The surface covered by this nanobody lies on a SIP domain-containing protein from Cytophagales. It spans several strands and the helices and loops beside them, mixing hydrophobic and aromatic side chains with charged groups and exposed backbone. All structures and binding effects described here were inferred by computation, and none was observed in an experiment.

The target sequence: MPGVPKRLGDTMDDLLGRSLYRTESKYHFFFGDETSLRLFSSLTHKIHANNQEYFGVLELREACTELPEQAGLMLDVVPRSDIPAGHAIHYVETLHERVWHVWHTAAFYLTGNAHSIKAFRKAILERGVDARNIIVQPYRAEGL

The starting nanobody: EVQLVESGGGLVQAGGSLRLSCVASGITLSGYLMAWYRQPPGNERDWVATIGIYTIAYADSVKGRFTVSRDNAKNTLYLQMNSLEPEDTATYYCWDRALIIWGQGTLVTVSS

Residues are numbered sequentially along each chain, without an antibody numbering scheme. Each mutant was made from the parent, meaning the best design up to that point, and compared with it.

The first mutant was I100V, in CDR3, where the isoleucine rested against the target's Y27, E53 and W103. It was a poorer predicted binder. Valine kept only the contact with E53, so the extra carbon of isoleucine probably supplied the reach to the aromatic rings.

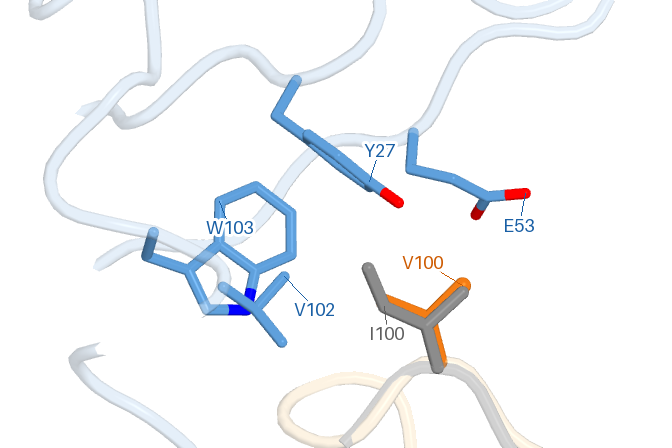
I100V beside target Y27, E53 and W103, with the old side chain in gray, the new one in orange and target residues in blue. Each close-up shows one of several predicted models, with close polar atoms joined by dashes; the discussion ignores those that don't recur across predictions.

A98W changed a nearby alanine that sat against the target's F55 and V99 and made a backbone hydrogen bond to its W103. Computed binding fell sharply. The complex could no longer be modelled with confidence, which suggests that this spot had no room for a tryptophan.

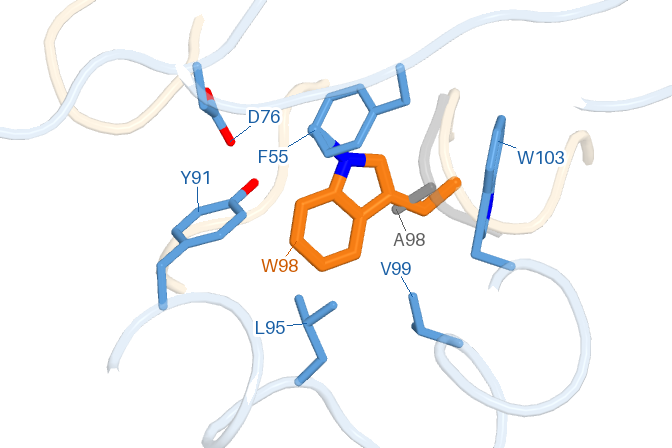
A98W with target F55, L95, V99 and W103.

L99D placed an acid where the binder's leucine had leaned on R98 and V99 of the target. The mutation was expected to hurt. Aspartate formed a salt bridge with R98, but the leucine's packing was gone, as was the contact between binder I27 and target H96. An exposed ion pair may have been poor compensation for that nonpolar surface.

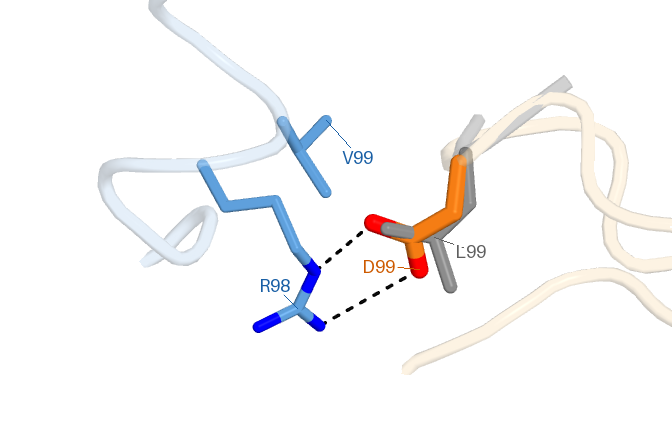
L99D next to target R98 and V99.

L33I/T55V/A98G touched every CDR. L33 had lain across the target's M74, L75 and D76, T55 had grazed its L75 and V77, and A98 had sat against its F55 and V99. Computed binding went down. I33 kept the same partners and V55 still brushed V77, while G98 held the hydrogen bond to target W103 but lost the packing. The missing methyl group is a plausible cause, although it was not tested separately.

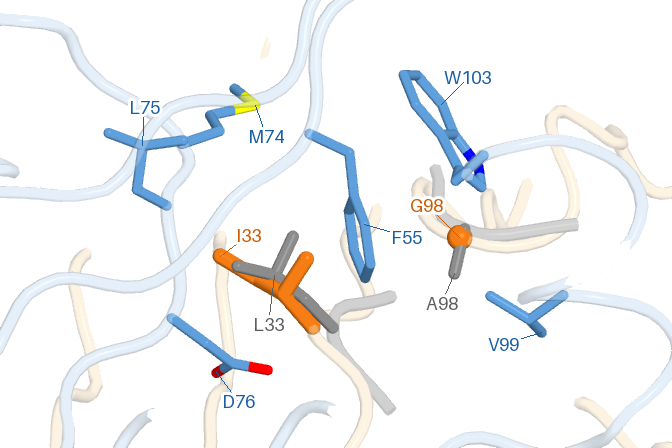
L33I and A98G with target F55, M74, L75, D76, V99 and W103.

Next came I27F/Y32H/Y54I. In CDR1, I27 had rested on target H96, and Y32 had hydrogen-bonded to the backbone of H96 while touching target V99. In CDR2, the binder's Y54 had covered target V77, V78 and P79. The combination was predicted to be damaging. I54 kept that patch and binder W95 gained a contact with target M74, but F27 and H32 only skimmed the surface. A loosened CDR1 may explain the result.

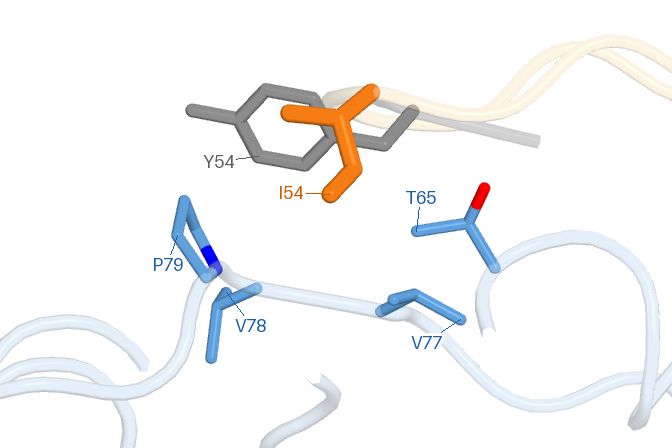
Y54I near target V77, V78 and P79.

G52A/I53V/T55I was confined to CDR2. G52 and T55 had only light contacts, whereas I53 packed against the target's D76 and Y91 and made a backbone hydrogen bond to D76. This mutant was a poorer predicted binder. I55 reached target E69, but A52 and V53 merely grazed D76, and binder L33 lost its packing there too. The loop may have shifted, with no single mutation clearly responsible.

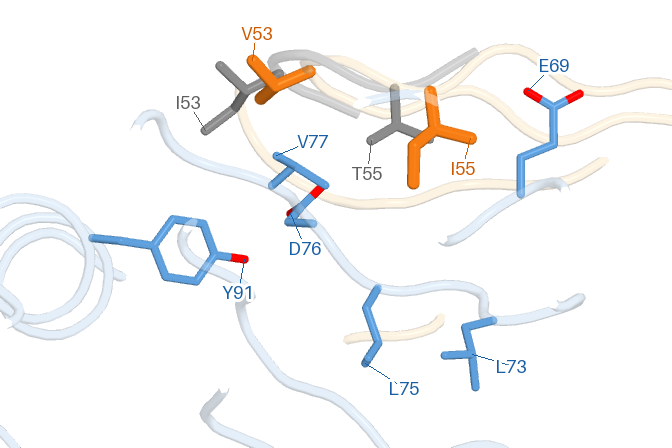
T55I and I53V among target E69, L75, D76, V77 and Y91.

A98L put a leucine in place of the alanine nestled by target F55, V99 and W103. It was expected to hurt badly. As with tryptophan, no reliable binding arrangement emerged, so the obstacle was probably bulk in general, whether aromatic or aliphatic.

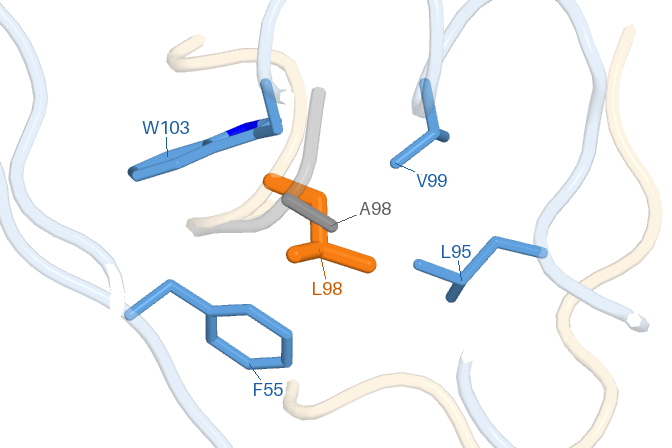
A98L with target F55, V99 and W103.

G31D added a charge to CDR1 at a glycine that had only brushed the target's D76 and Y91. Computed binding stayed about level. The aspartate remained on the fringe of D76, perhaps too peripheral for the like charges to matter, and binder R97 picked up a hydrogen bond to the backbone of target M74.

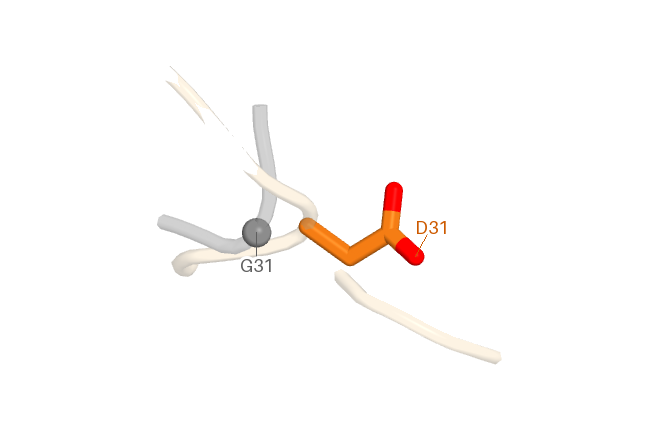
G31D, with no target residue close enough to be drawn.

L33Y/G52S/Y54R altered the leucine on target M74, L75 and D76, the glycine near D76, and the tyrosine over V77, V78 and P79. Together they were predicted to be damaging. New hydrogen bonds joined Y33 to the target's L75 backbone and S52 to its E69. However, R54 left the nonpolar patch for target T65, and binder I53 came off target Y91 as neighboring contacts rearranged. The polar gains apparently did not cover the losses.

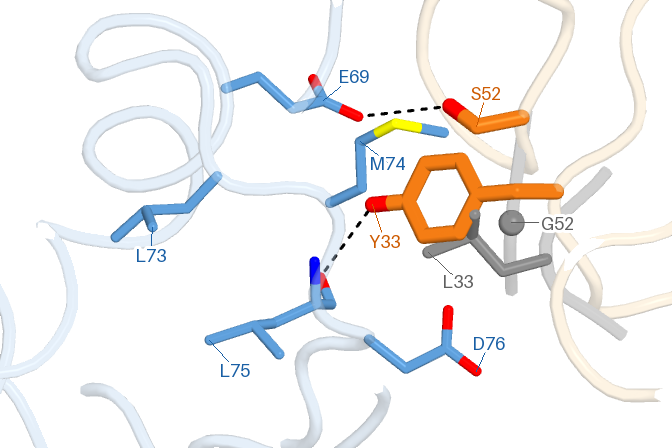
L33Y and G52S beside target E69, M74, L75 and D76.

With I27K, the isoleucine resting on the target's H96 became a lysine. Computed binding dropped. The lysine found no lasting partner, probably because a flexible, charged side chain is more at home in water than against that ring.

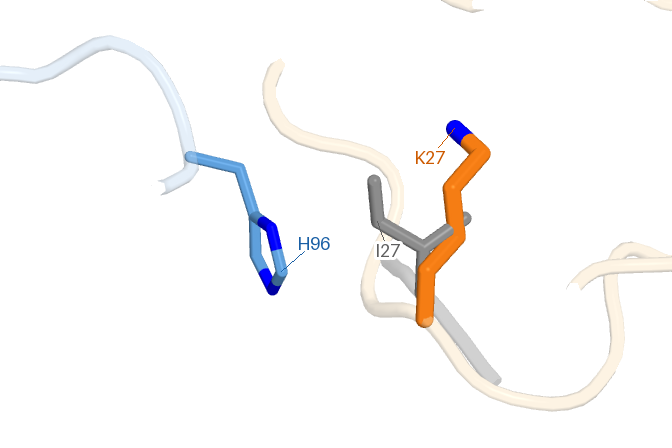
I27K near target H96.

R97K exchanged one basic residue for another in CDR3. The arginine had packed against the target's Y54, F55 and M74 and hydrogen-bonded to the backbone of that Y54. The mutant was a better predicted binder and became the parent. Lysine kept all of these interactions, so the contacts do not explain the gain, though its slimmer tip may have fitted more easily.

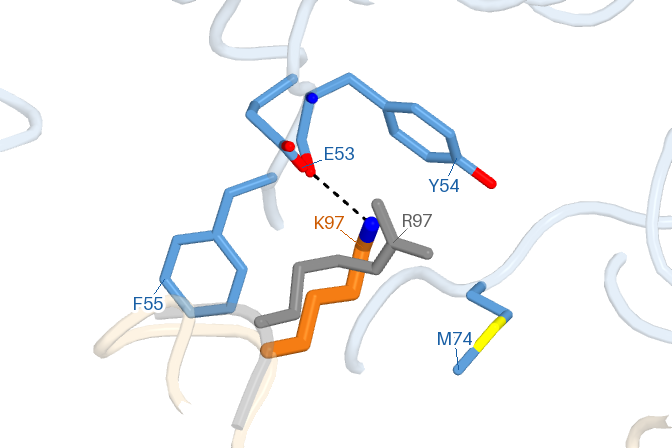
R97K with target Y54, F55 and M74.

L99R, made on this new parent, replaced the leucine lying against target R98 and V99. It was predicted to be severely damaging. The arginine touched V99 but not R98, which also lost its contact with the binder's V2. Repulsion between the arginines is a likely contributor, but since aspartate had also lowered predicted binding, the position seems to suit an uncharged side chain.

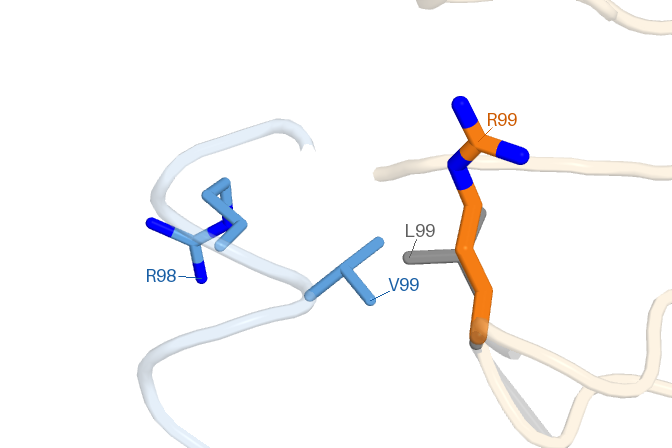
L99R next to target R98 and V99.

Y32G removed a ring that, in this parent, rested on the target's L95. The loss was predicted to be tolerated, with little change either way. Glycine only grazed target D76, suggesting that the tyrosine had contributed little on balance.

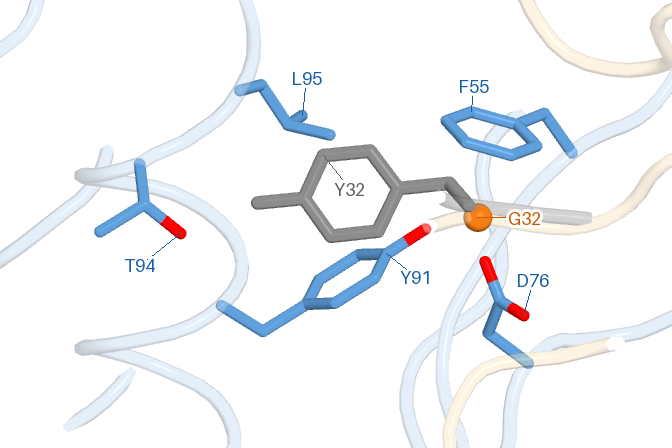
Y32G near target F55, D76, Y91 and L95.

L33A/I53D/K97Q changed the leucine on target M74, L75 and D76, the isoleucine on target Y91, and the lysine on target Y54, F55 and M74. Computed binding went down steeply. A33 and Q97 kept their hydrogen bonds, to D76 and Y54 respectively, but lost their packing, and D53 made no consistent contact. The blame cannot be divided, but hydrogen bonds alone did not appear to sustain this region.

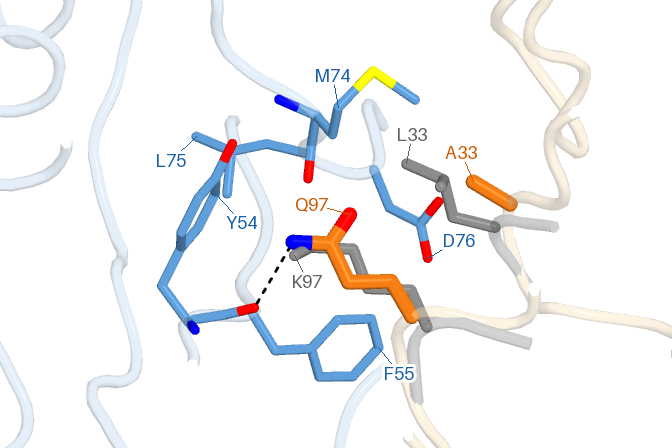
K97Q and L33A with target Y54, F55, M74, L75 and D76.

I27L moved the branch point of the side chain that rested on target H96. The mutant was neither a better nor a poorer predicted binder. Leucine kept H96 and also reached target R98, so either aliphatic shape seemed to serve. The parent retained its isoleucine.

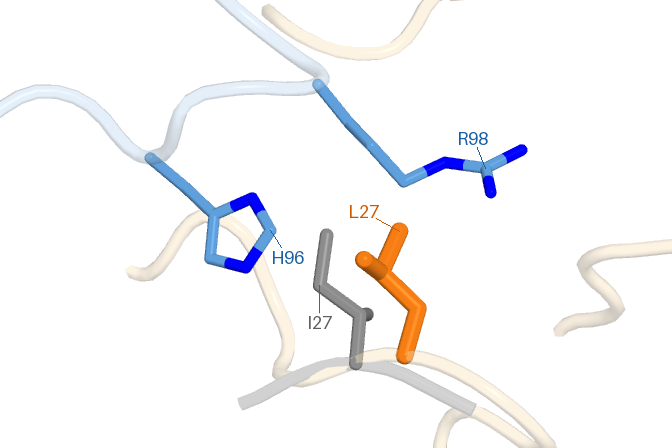
I27L beside target H96 and R98.

T55W enlarged a CDR2 threonine that now touched the target's V77. Computed binding was essentially unchanged, and the mutation was not kept. Tryptophan held on to V77, reached target E69 and hydrogen-bonded to the backbone of target L75. There was evidently room for it, but the added contacts brought no clear benefit.

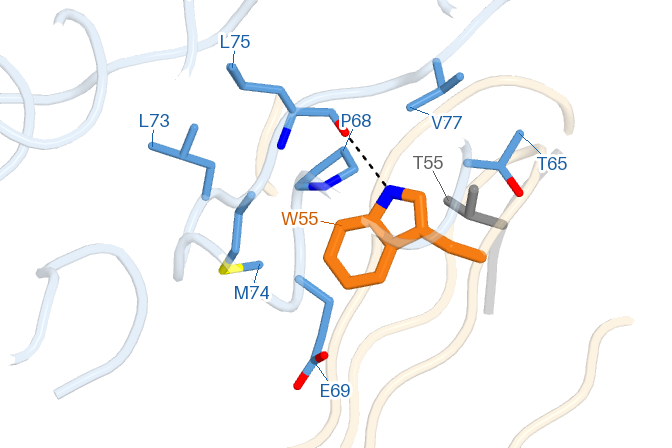
T55W among target E69, L75 and V77.

Y54L replaced the binder tyrosine covering target V77, V78 and P79. It was predicted to be advantageous and was carried forward. Leucine touched the same residues, so the contacts leave the reason open, though a compact aliphatic group may match a valine and proline surface well. Isoleucine had also covered this patch, but its effect was obscured by accompanying mutations.

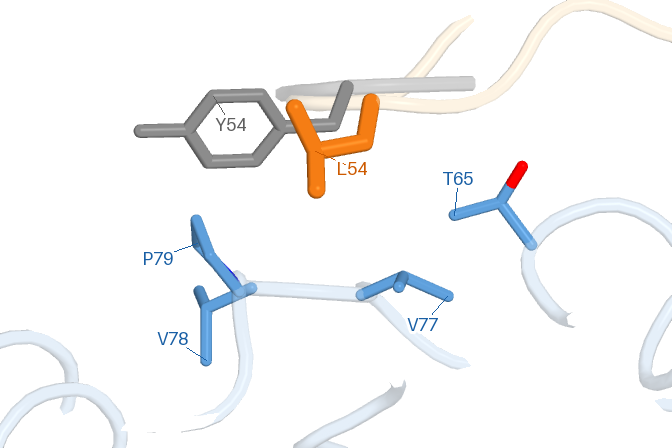
Y54L over target V77, V78 and P79.

S30G/Y32T/I53V followed. S30 had no regular partner, Y32 now lay against target L95, H96 and V99 with a hydrogen bond to the H96 backbone, and I53 touched target D76 and Y91. The trio was expected to help, and it became the parent. G30 stayed out of contact, T32 settled against target F55 and Y91, and V53 kept its packing while adding a backbone hydrogen bond to D76. Binder L99 let go of target R98. The smaller side chains may have let CDR1 and CDR2 seat better together. None can be credited alone, and I53V had earlier been part of a poorer predicted binder.

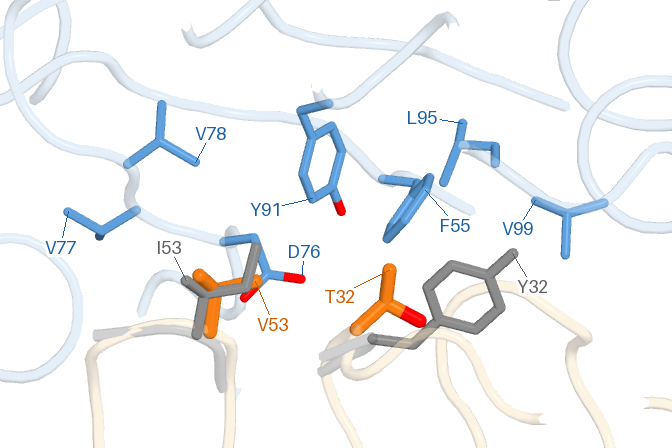
Y32T and I53V with target F55, D76, Y91, L95 and V99.

The best design overall therefore carried S30G/Y32T/I53V/Y54L/R97K. It was a far better predicted binder than the starting nanobody, and its interface was modelled with confidence.

Its sequence: EVQLVESGGGLVQAGGSLRLSCVASGITLGGTLMAWYRQPPGNERDWVATIGVLTIAYADSVKGRFTVSRDNAKNTLYLQMNSLEPEDTATYYCWDKALIIWGQGTLVTVSS

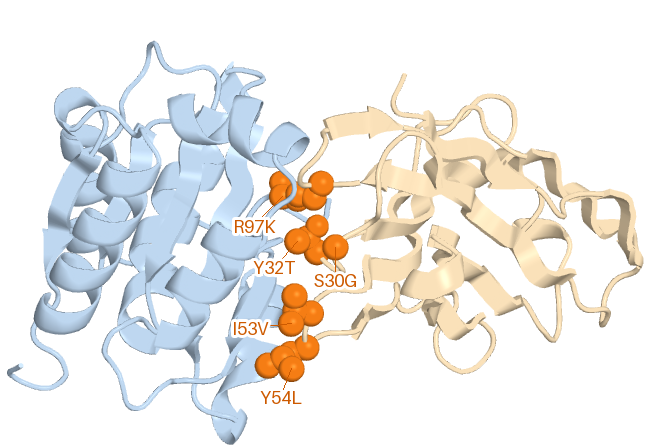
The whole final complex, with the target in pale blue, the binder in pale orange and the side chains that differ from the start as orange spheres.

For this target, the predictions favor closely fitted, mostly nonpolar side chains supported by backbone hydrogen bonds. In CDR3, they favor lysine at binder position 97 against target Y54, F55 and M74, a small alanine at 98 beside F55, V99 and W103, leucine at 99 on V99, and isoleucine at 100 reaching Y27 and W103. In CDR2, they favor leucine at 54 over the target's V77 to P79, while valine at 53 suited D76 and Y91 in the final combination. In CDR1, the best design set L33 along the target's M74 to D76 and T32 against its F55 and Y91, and position 27 took isoleucine or leucine on target H96. Binder positions 31, 32 and 55 each tolerated a substantial change. The predictions argue against bulk at 98, either charge at 99, lysine at 27 and a shorter side chain at 100, and more generally against giving up snug packing to gain a salt bridge or hydrogen bond.